# Designing a minibinder for a nuclear transport factor 2 family protein

The target is a nuclear transport factor 2 family protein from Actinomycetes, possibly a single domain of it.

Target sequence: MAEVQTAYRELYEAMVAADTTRLDALLDESFTLTHMTGLVQPKRDWLAAIASGQMRYHATQEASVRVKVSGEQAQLVGQNHTDATIYGSHAVWPLQLTIDYAERGRQWIALNAVATTF

Starting binder, the first template: SEEFEEIKEEFEEILEERAAENAKFIIRQFKSGNREQAEKMARSLLNTSREMGDKRGVKTFKKLLRILEKLAKNPELAEELFEAFFQ

Modelled complex:
Amino acid sequence: MAEVQTAYRELYEAMVAADTTRLDALLDESFTLTHMTGLVQPKRDWLAAIASGQMRYHATQEASVRVKVSGEQAQLVGQNHTDATIYGSHAVWPLQLTIDYAERGRQWIALNAVATTF
Amino acid sequence: SEEFEEIKEEFEEILEERAAENAKFIIRQFKSGNREQAEKMARSLLNTSREMGDKRGVKTFKKLLRILEKLAKNPELAEELFEAFFQ
């Protein structure tokens, strides 16, 4: 549980840093992000949007994190106030990420994430 | 009323989308008095949908903005919508 929360914080650190190499290592090859719009975005498209600056995460403040672990799988629900500019729209979003994780070796890898509000 | 039935029909279509809970959140913001923030959120999501080529998102958030406009003109419709679809 603390290790899954650590993976979540590392994910956000990489997002804020726009560190796509680090993000690539934290995400499954088939990872998808479901945006608040409902669109399901593949990993490569999300990382490209971060690299190009179309999705820029400026800062984040964690409000709550809940984790349920079952064997080598876990689901995390993280609620952050995230300051971001997404395709030119700048706001601080009450952003909830629901993330399915799988344990691989000594780390937790994100399989998918769903973005909603809280 | 005829106006509420139009809102109901459009909102029912929104509820079929993955973005349904986000649309409900925006309606809650509007009803709680955060009207400018609700409109800003809806317009931001519409813009994001357009930029990503997400035609379903564009339709969804256009409907949501039409609903918000009607609620702003007739606040009693917000009460009816809330009673019908919000627990």
């Amino acid at each position: 549980m603390a290790e899954v929360q650590t993976a979540y914080r590392e994910l956000y650190e990489a997002m804020v840093a726009a560190d796509t190499t680090r993000l690539d290592a934290l995400l499954d090859e088939s990872f998808t992000l479901t945006h608040m719009t409902g669109l399901v975005q593949p990993k490569r498209d999300w990382l490209a949007a971060i690299a190009s600056g179309q999705m820029r995460y400026h800062a984040t403040q964690e409000a709550s994190v809940r984790v349920k672990v079952s064997g080598e799988q876990a689901q995390l629900v993280g609620q952050n106030h995230t300051d971001a500019t997404i395709y030119g729209s700048h706001a601080v979003w009450p952003l909830q990420l629901t993330i399915d994780y799988a344990e691989r070796g000594r780390q937790w890898i994100a399989l998918n994430a769903v973005a909603t509000t809280f | 009323s005829e106006e509420f039935e139009e809102i109901k029909e459009e909102f029912e279509e929104i509820l079929e989308e993955r973005a349904a809970e986000n649309a409900k959140f925006i309606i809650r913001q509007f009803k709680s008095g955060n009207r400018e923030q609700a409109e800003k959120m809806a317009r931001s999501l519409l813009n994001t949908s357009r930029e990503m080529g997400d035609k379903r998102g564009v339709k969804t958030f256009k409907k949501l903005l039409r609903i918000l406009e009607k609620l702003a003109k007739n606040p009693e419709l917000a009460e009816e919508l809330f009673e019908a679809f919000f627990q």

All structures and binding outcomes here are computed, and none has been measured.

## Glutamate in place of Gln37

Does adding a negative charge to the binder's helix 3 matter?

Prediction: The variant ranks about the same, so the template stays. Neither side chain makes steady contact with the target.

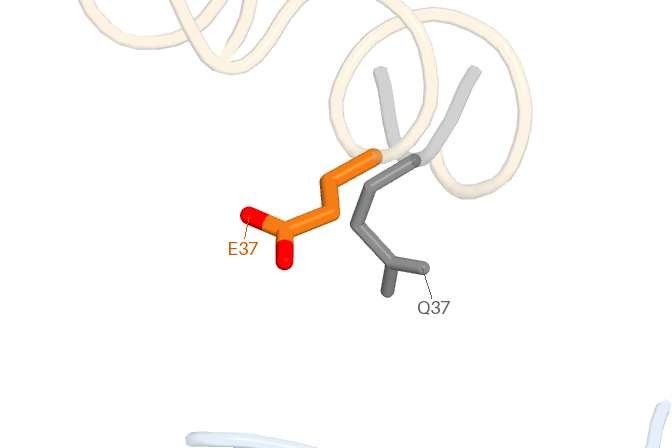
Glutamate (orange) in place of Gln37 (gray), with no target residue (blue in other close-ups) near enough to draw. Dashes in these pictures mark polar contacts in a single prediction; a bond that most other predictions lack is treated as absent in the text.

## Alanine in place of Ser44, lysine in place of Glu51

How do these two helix 3 replacements fare?

Prediction: The variant ranks better and becomes the template. Position 44 still packs against target Trp93 and position 51 against target Tyr87, while binder Asp54 loses its hydrogen bond to target Thr37. Nonpolar alanine and cationic lysine may suit aromatic neighbors, but neither can be credited separately.

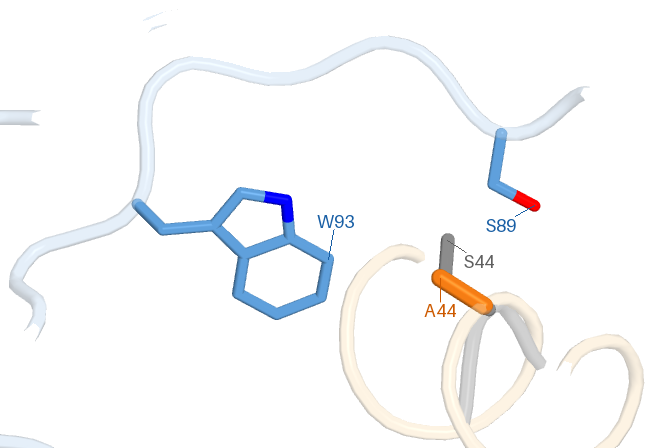
Alanine in place of Ser44, with target Ser89 and Trp93.

## Tyrosine in place of Leu77

What does an aromatic ring do in helix 5?

Prediction: Predicted affinity holds level, and the template stays. Neither residue engages the target steadily.

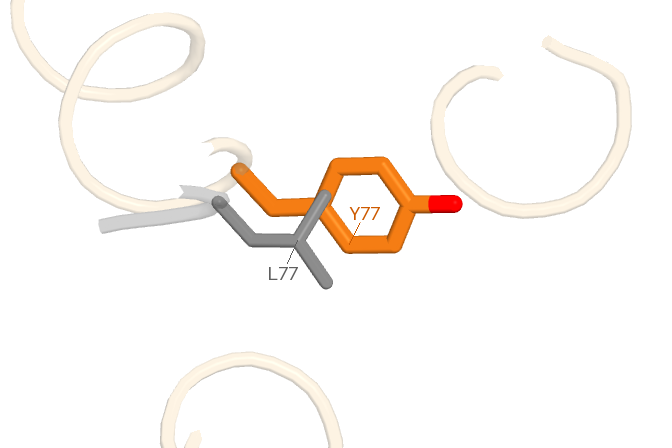
Tyrosine in place of Leu77, with no target residue near enough to draw.

## Glutamine in place of Asn22, lysine in place of Met52

What follows from these changes in helices 2 and 3?

Prediction: The variant ranks far worse and is dropped. In the template, Asn22 hydrogen-bonds to the backbone of target Met36 and Thr117, and Met52 nestles among target His35, Leu39, Gln41, Met55 and Tyr87. The variant cannot be placed reliably, so its contacts are unknown. Burying lysine's charge could be costly, though glutamine may contribute.

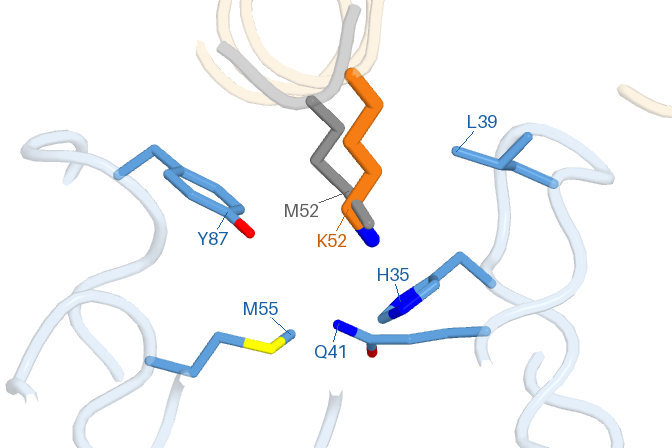
Lysine in place of Met52, with target His35, Leu39, Gln41, Met55 and Tyr87.

## Aspartate in place of Thr48

How does an acid fare midway along helix 3?

Prediction: Predicted binding is stronger, making this the template. Threonine packed against target Thr37 and Tyr87. Aspartate keeps the Tyr87 contact and hydrogen-bonds to target His35 and Thr37, plausible partners for a carboxylate. The pose also shifts, letting binder Arg18 and Gln37 bond to the backbone of target Thr37 and Val92, respectively, so the gain may be distributed.

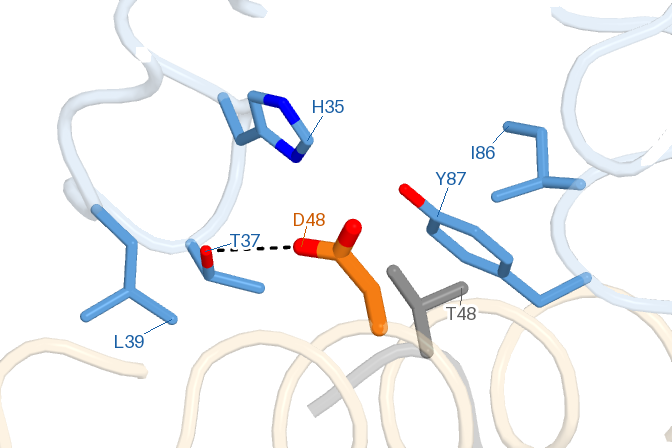
Aspartate in place of Thr48, with target His35, Thr37, Leu39, Ile86 and Tyr87.

## Serine in place of Asn22, threonine in place of Asp48

What happens when threonine returns alongside a smaller residue in helix 2?

Prediction: The variant ranks about level, so Asn22 and Asp48 stay. Serine preserves the bond to target Met36's backbone. Threonine trades aspartate's hydrogen bonds for packing on target Thr37 and Ile86, while binder Asn47 gains a bond to target Ser89. Such gains may offset the losses.

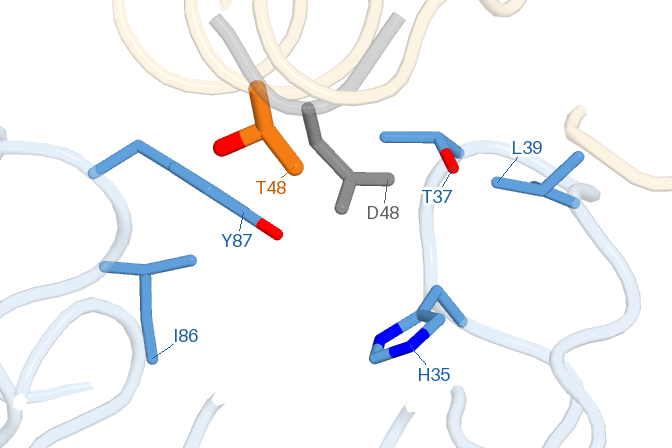
Threonine in place of Asp48, with target His35, Thr37, Leu39, Ile86 and Tyr87.

## Tyrosine in place of Arg18, phenylalanine in place of Arg43

How do aromatics compare with these loop and helix 3 arginines?

Prediction: Predicted affinity falls steeply, and the template stands. Tyrosine packs on target Thr37 and Gly38 but lacks arginine's bond to the Thr37 backbone. Phenylalanine only grazes target Ser89, where Arg43 packed. Rigid rings may fit these polar sites poorly, though their effects cannot be separated.

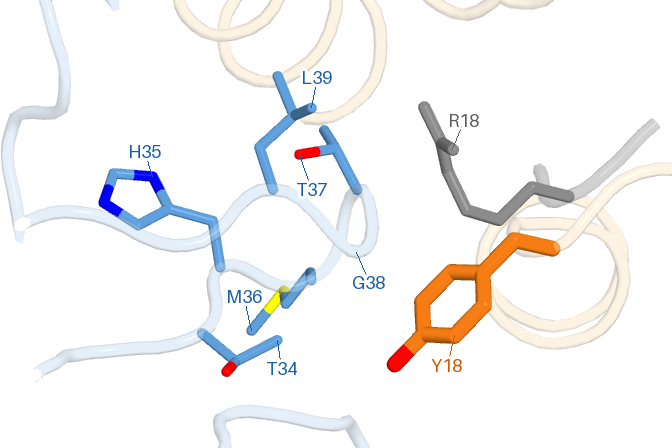
Tyrosine in place of Arg18, with target Thr34 through Leu39.

## Glutamate in place of Leu45, glycine in place of Asp54

What comes of changing helix 3 and the following loop together?

Prediction: This is a much poorer predicted binder and is set aside. Leucine reached target Met36, Thr37 and Trp93, whereas glutamate retains only Trp93. Glycine all but loses aspartate's contact with target Leu39. Charge on a largely nonpolar patch, a looser loop or both could be responsible.

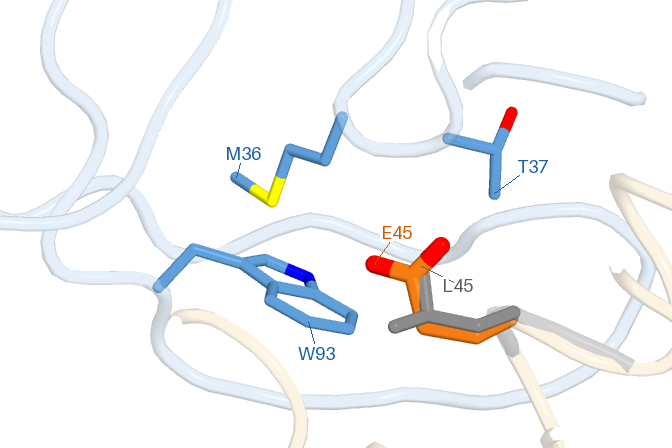
Glutamate in place of Leu45, with target Met36, Thr37 and Trp93.

## Serine in place of Asn47

Does a shorter polar side chain in helix 3 make a difference?

Prediction: The variant is far inferior by the score, so Asn47 stays. Asparagine packs against target Tyr87 and hydrogen-bonds to its backbone. Serine, apparently too short, merely brushes target Ile86, Tyr87 and Ser89. Binder Lys40 and Arg43 also lose contact with Ser89.

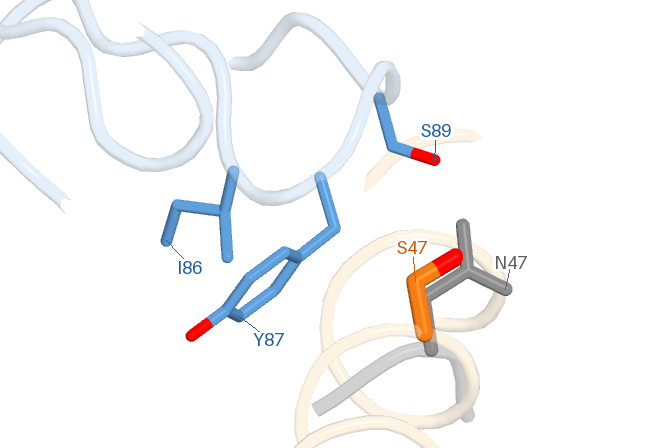
Serine in place of Asn47, with target Ile86, Tyr87 and Ser89.

## Lysine in place of Met41, lysine in place of Glu76

What is the effect of new lysines in helices 3 and 5?

Prediction: Predicted binding is much weaker, and neither is kept. Methionine lay against target Trp93, but Lys41 instead hydrogen-bonds to target Thr117, and the pose shifts. Position 76 has no steady target contact either way, making the lost hydrophobic packing the likelier cause.

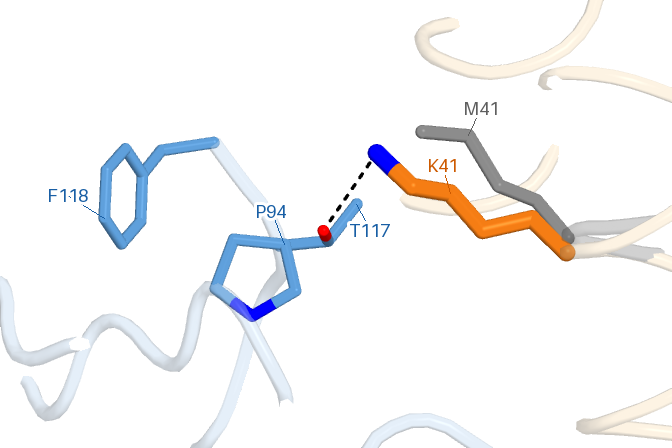
Lysine in place of Met41, with the old binder laid onto the new pose and target Pro94, Thr117 and Phe118 drawn.

## Lysine in place of Arg18

Can one basic residue stand in for another in this loop?

Prediction: The ranking is essentially unchanged, and Arg18 stays. Lysine only skims target Thr37 and Leu39, suggesting that arginine's bond to the Thr37 backbone is dispensable.

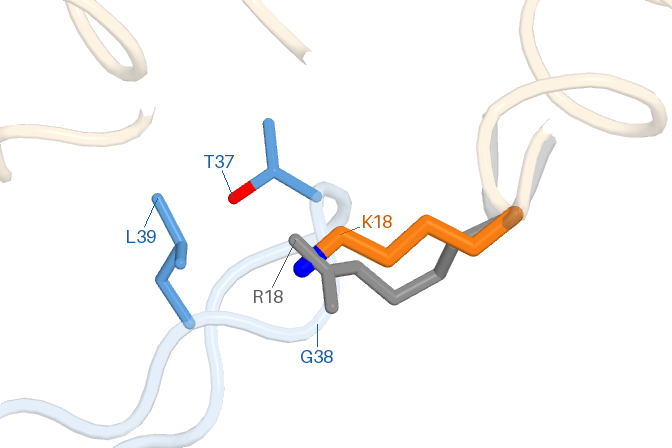
Lysine in place of Arg18, with target Thr37, Gly38 and Leu39.

## Tyrosine in place of Phe25

What does one added hydroxyl do in helix 2?

Prediction: The variant ranks far worse, so Phe25 remains. Phenylalanine packs against target Pro94 and Thr117, while tyrosine keeps only Pro94. Binder Leu45 and Asp48 also lose contacts with target Thr37. The hydroxyl may fit poorly enough to unsettle the wider interface.

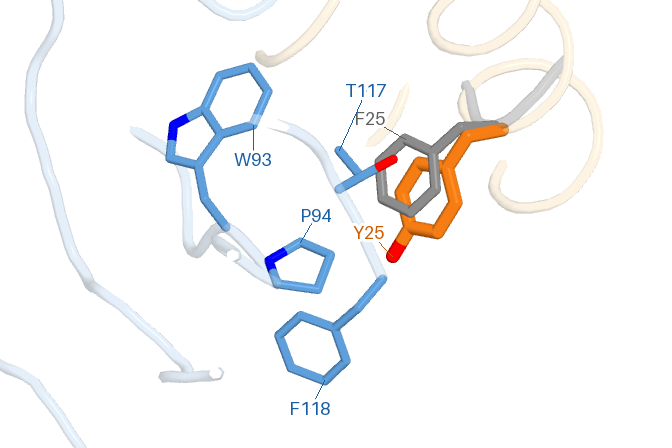
Tyrosine in place of Phe25, with target Trp93, Pro94, Thr117 and Phe118.

## Arginine in place of Ala44, phenylalanine in place of Met52

How do two larger side chains fare in helix 3?

Prediction: Predicted affinity drops sharply, and the variant is discarded. Arginine meets target Trp93, whereas alanine touched target Ile86. Phenylalanine keeps methionine's contact with target Leu39, loses Gln41 and adds neighbors including His35 and Tyr87. The pose shifts, so the bulk of either replacement may be displacing the helix.

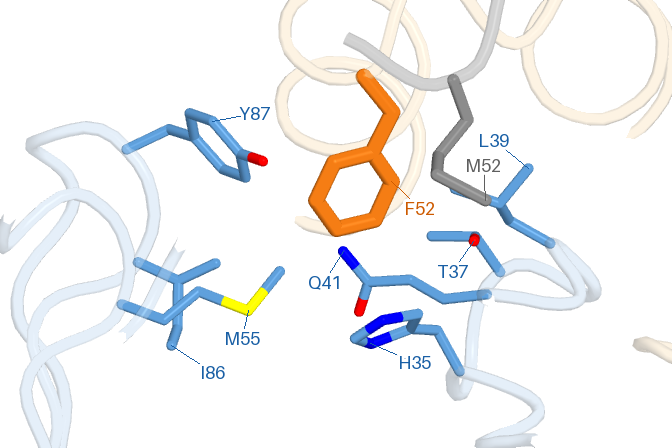
Phenylalanine in place of Met52, with target His35, Thr37, Leu39, Gln41, Met55, Ile86 and Tyr87.

## Leucine in place of Arg43, valine in place of Ala44

What do adjacent branched, nonpolar residues do in helix 3?

Prediction: The variant is far inferior by the score, leaving the template unchanged. Leucine scarcely reaches target Ser89, where arginine packed. Valine adds target Ser89 and Trp93 to alanine's Ile86 contact, but binder Lys40 loses its backbone bond to Ser89. Crowding at 44 or the loss of Arg43 could explain the decline.

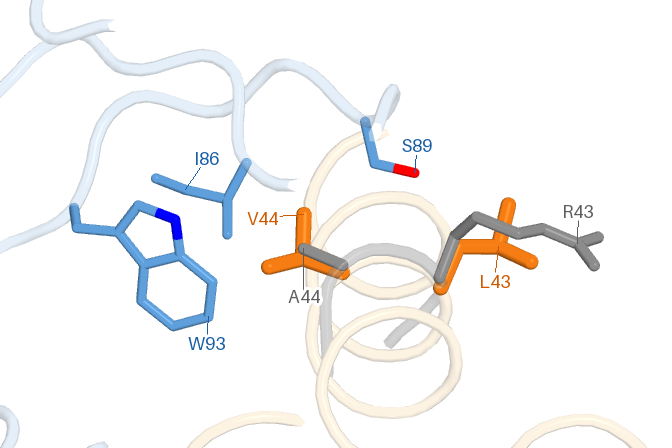
Valine in place of Ala44 and leucine in place of Arg43, with target Ile86, Ser89 and Trp93.

## Valine in place of Asn22, lysine in place of Ala84

How does this pairing in helices 2 and 5 compare?

Prediction: It is a better predicted binder and becomes the template. Valine exchanges asparagine's backbone bond to target Met36 for packing against that nonpolar residue. Binder Arg18 and Met52 gain contacts, although Asp48 loses its bond to target Thr37. Position 84 never engages the target steadily, so valine is the likelier, unproven contributor.

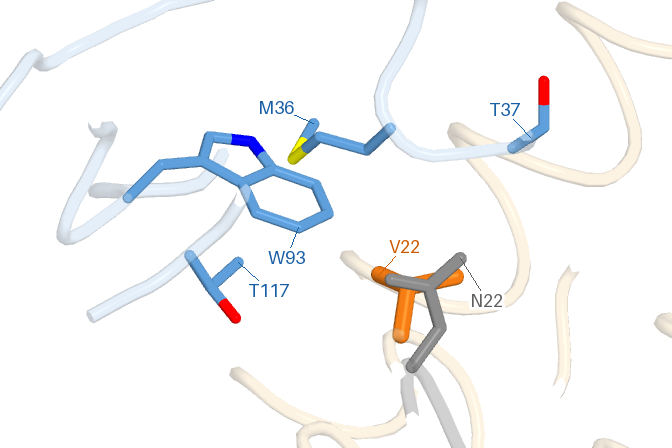
Valine in place of Asn22, with target Met36, Thr37, Trp93 and Thr117.

## Histidine in place of Met41, valine in place of Phe82

What results from these replacements in helices 3 and 5?

Prediction: The variant ranks worse and is not kept. Histidine retains methionine's packing on target Trp93 and bonds to the backbone of target Val92, but binder Gln37 loses its contacts with target Ala91 and Val92. Position 82 has no steady target contact, though a smaller residue might weaken the binder's fold. The contacts leave the cause unsettled.

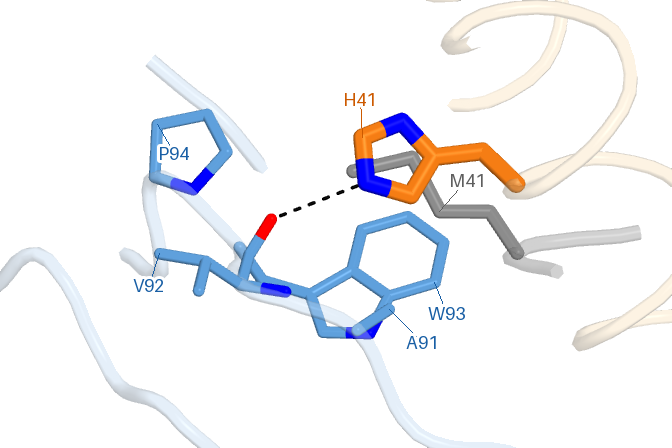
Histidine in place of Met41, with target Ala91, Val92, Trp93 and Pro94.

## The final design

The best design carries Val22, Ala44, Asp48, Lys51 and Lys84. It ranks far better than the start, and its interface is predicted with confidence.

Final sequence: SEEFEEIKEEFEEILEERAAEVAKFIIRQFKSGNREQAEKMARALLNDSRKMGDKRGVKTFKKLLRILEKLAKNPELAEELFEKFFQ

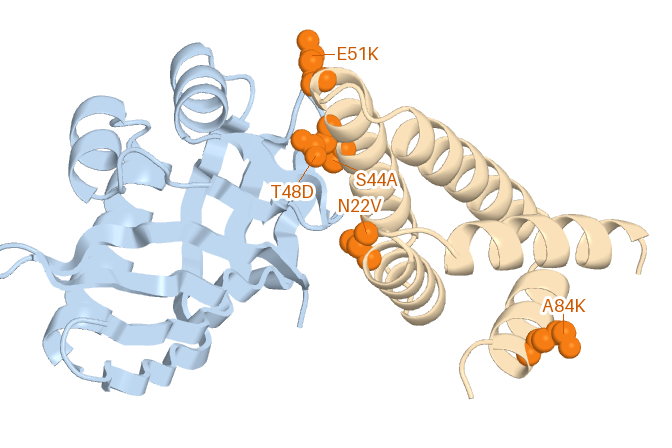
The final complex, with the target pale blue, the binder pale orange and side chains that differ from the start as orange spheres.

## What this target wants from a binder

The predictions favor nonpolar binder residues around target Met36, Trp93 and Pro94: Val22, Phe25, Met41 and Leu45. They also favor flexible Met52 against target His35 and Leu39, and small Ala44 beside target Ile86.

Among the binder's polar residues, Asn47 appears to need its full reach to the backbone of target Tyr87. Asp48 suits target His35, although threonine with Ser22 ranks similarly. Lys51 lies against target Tyr87 and bonds to target Gln54, and position 18 accepts arginine or lysine.

The predictions argue most directly against serine at binder position 47 and tyrosine at 25. Paired replacements also caution against charge at 41, 45 or 52, extra bulk at 44 or 52, and nonpolar residues in place of Arg43. Added contacts alone do not ensure stronger predicted binding.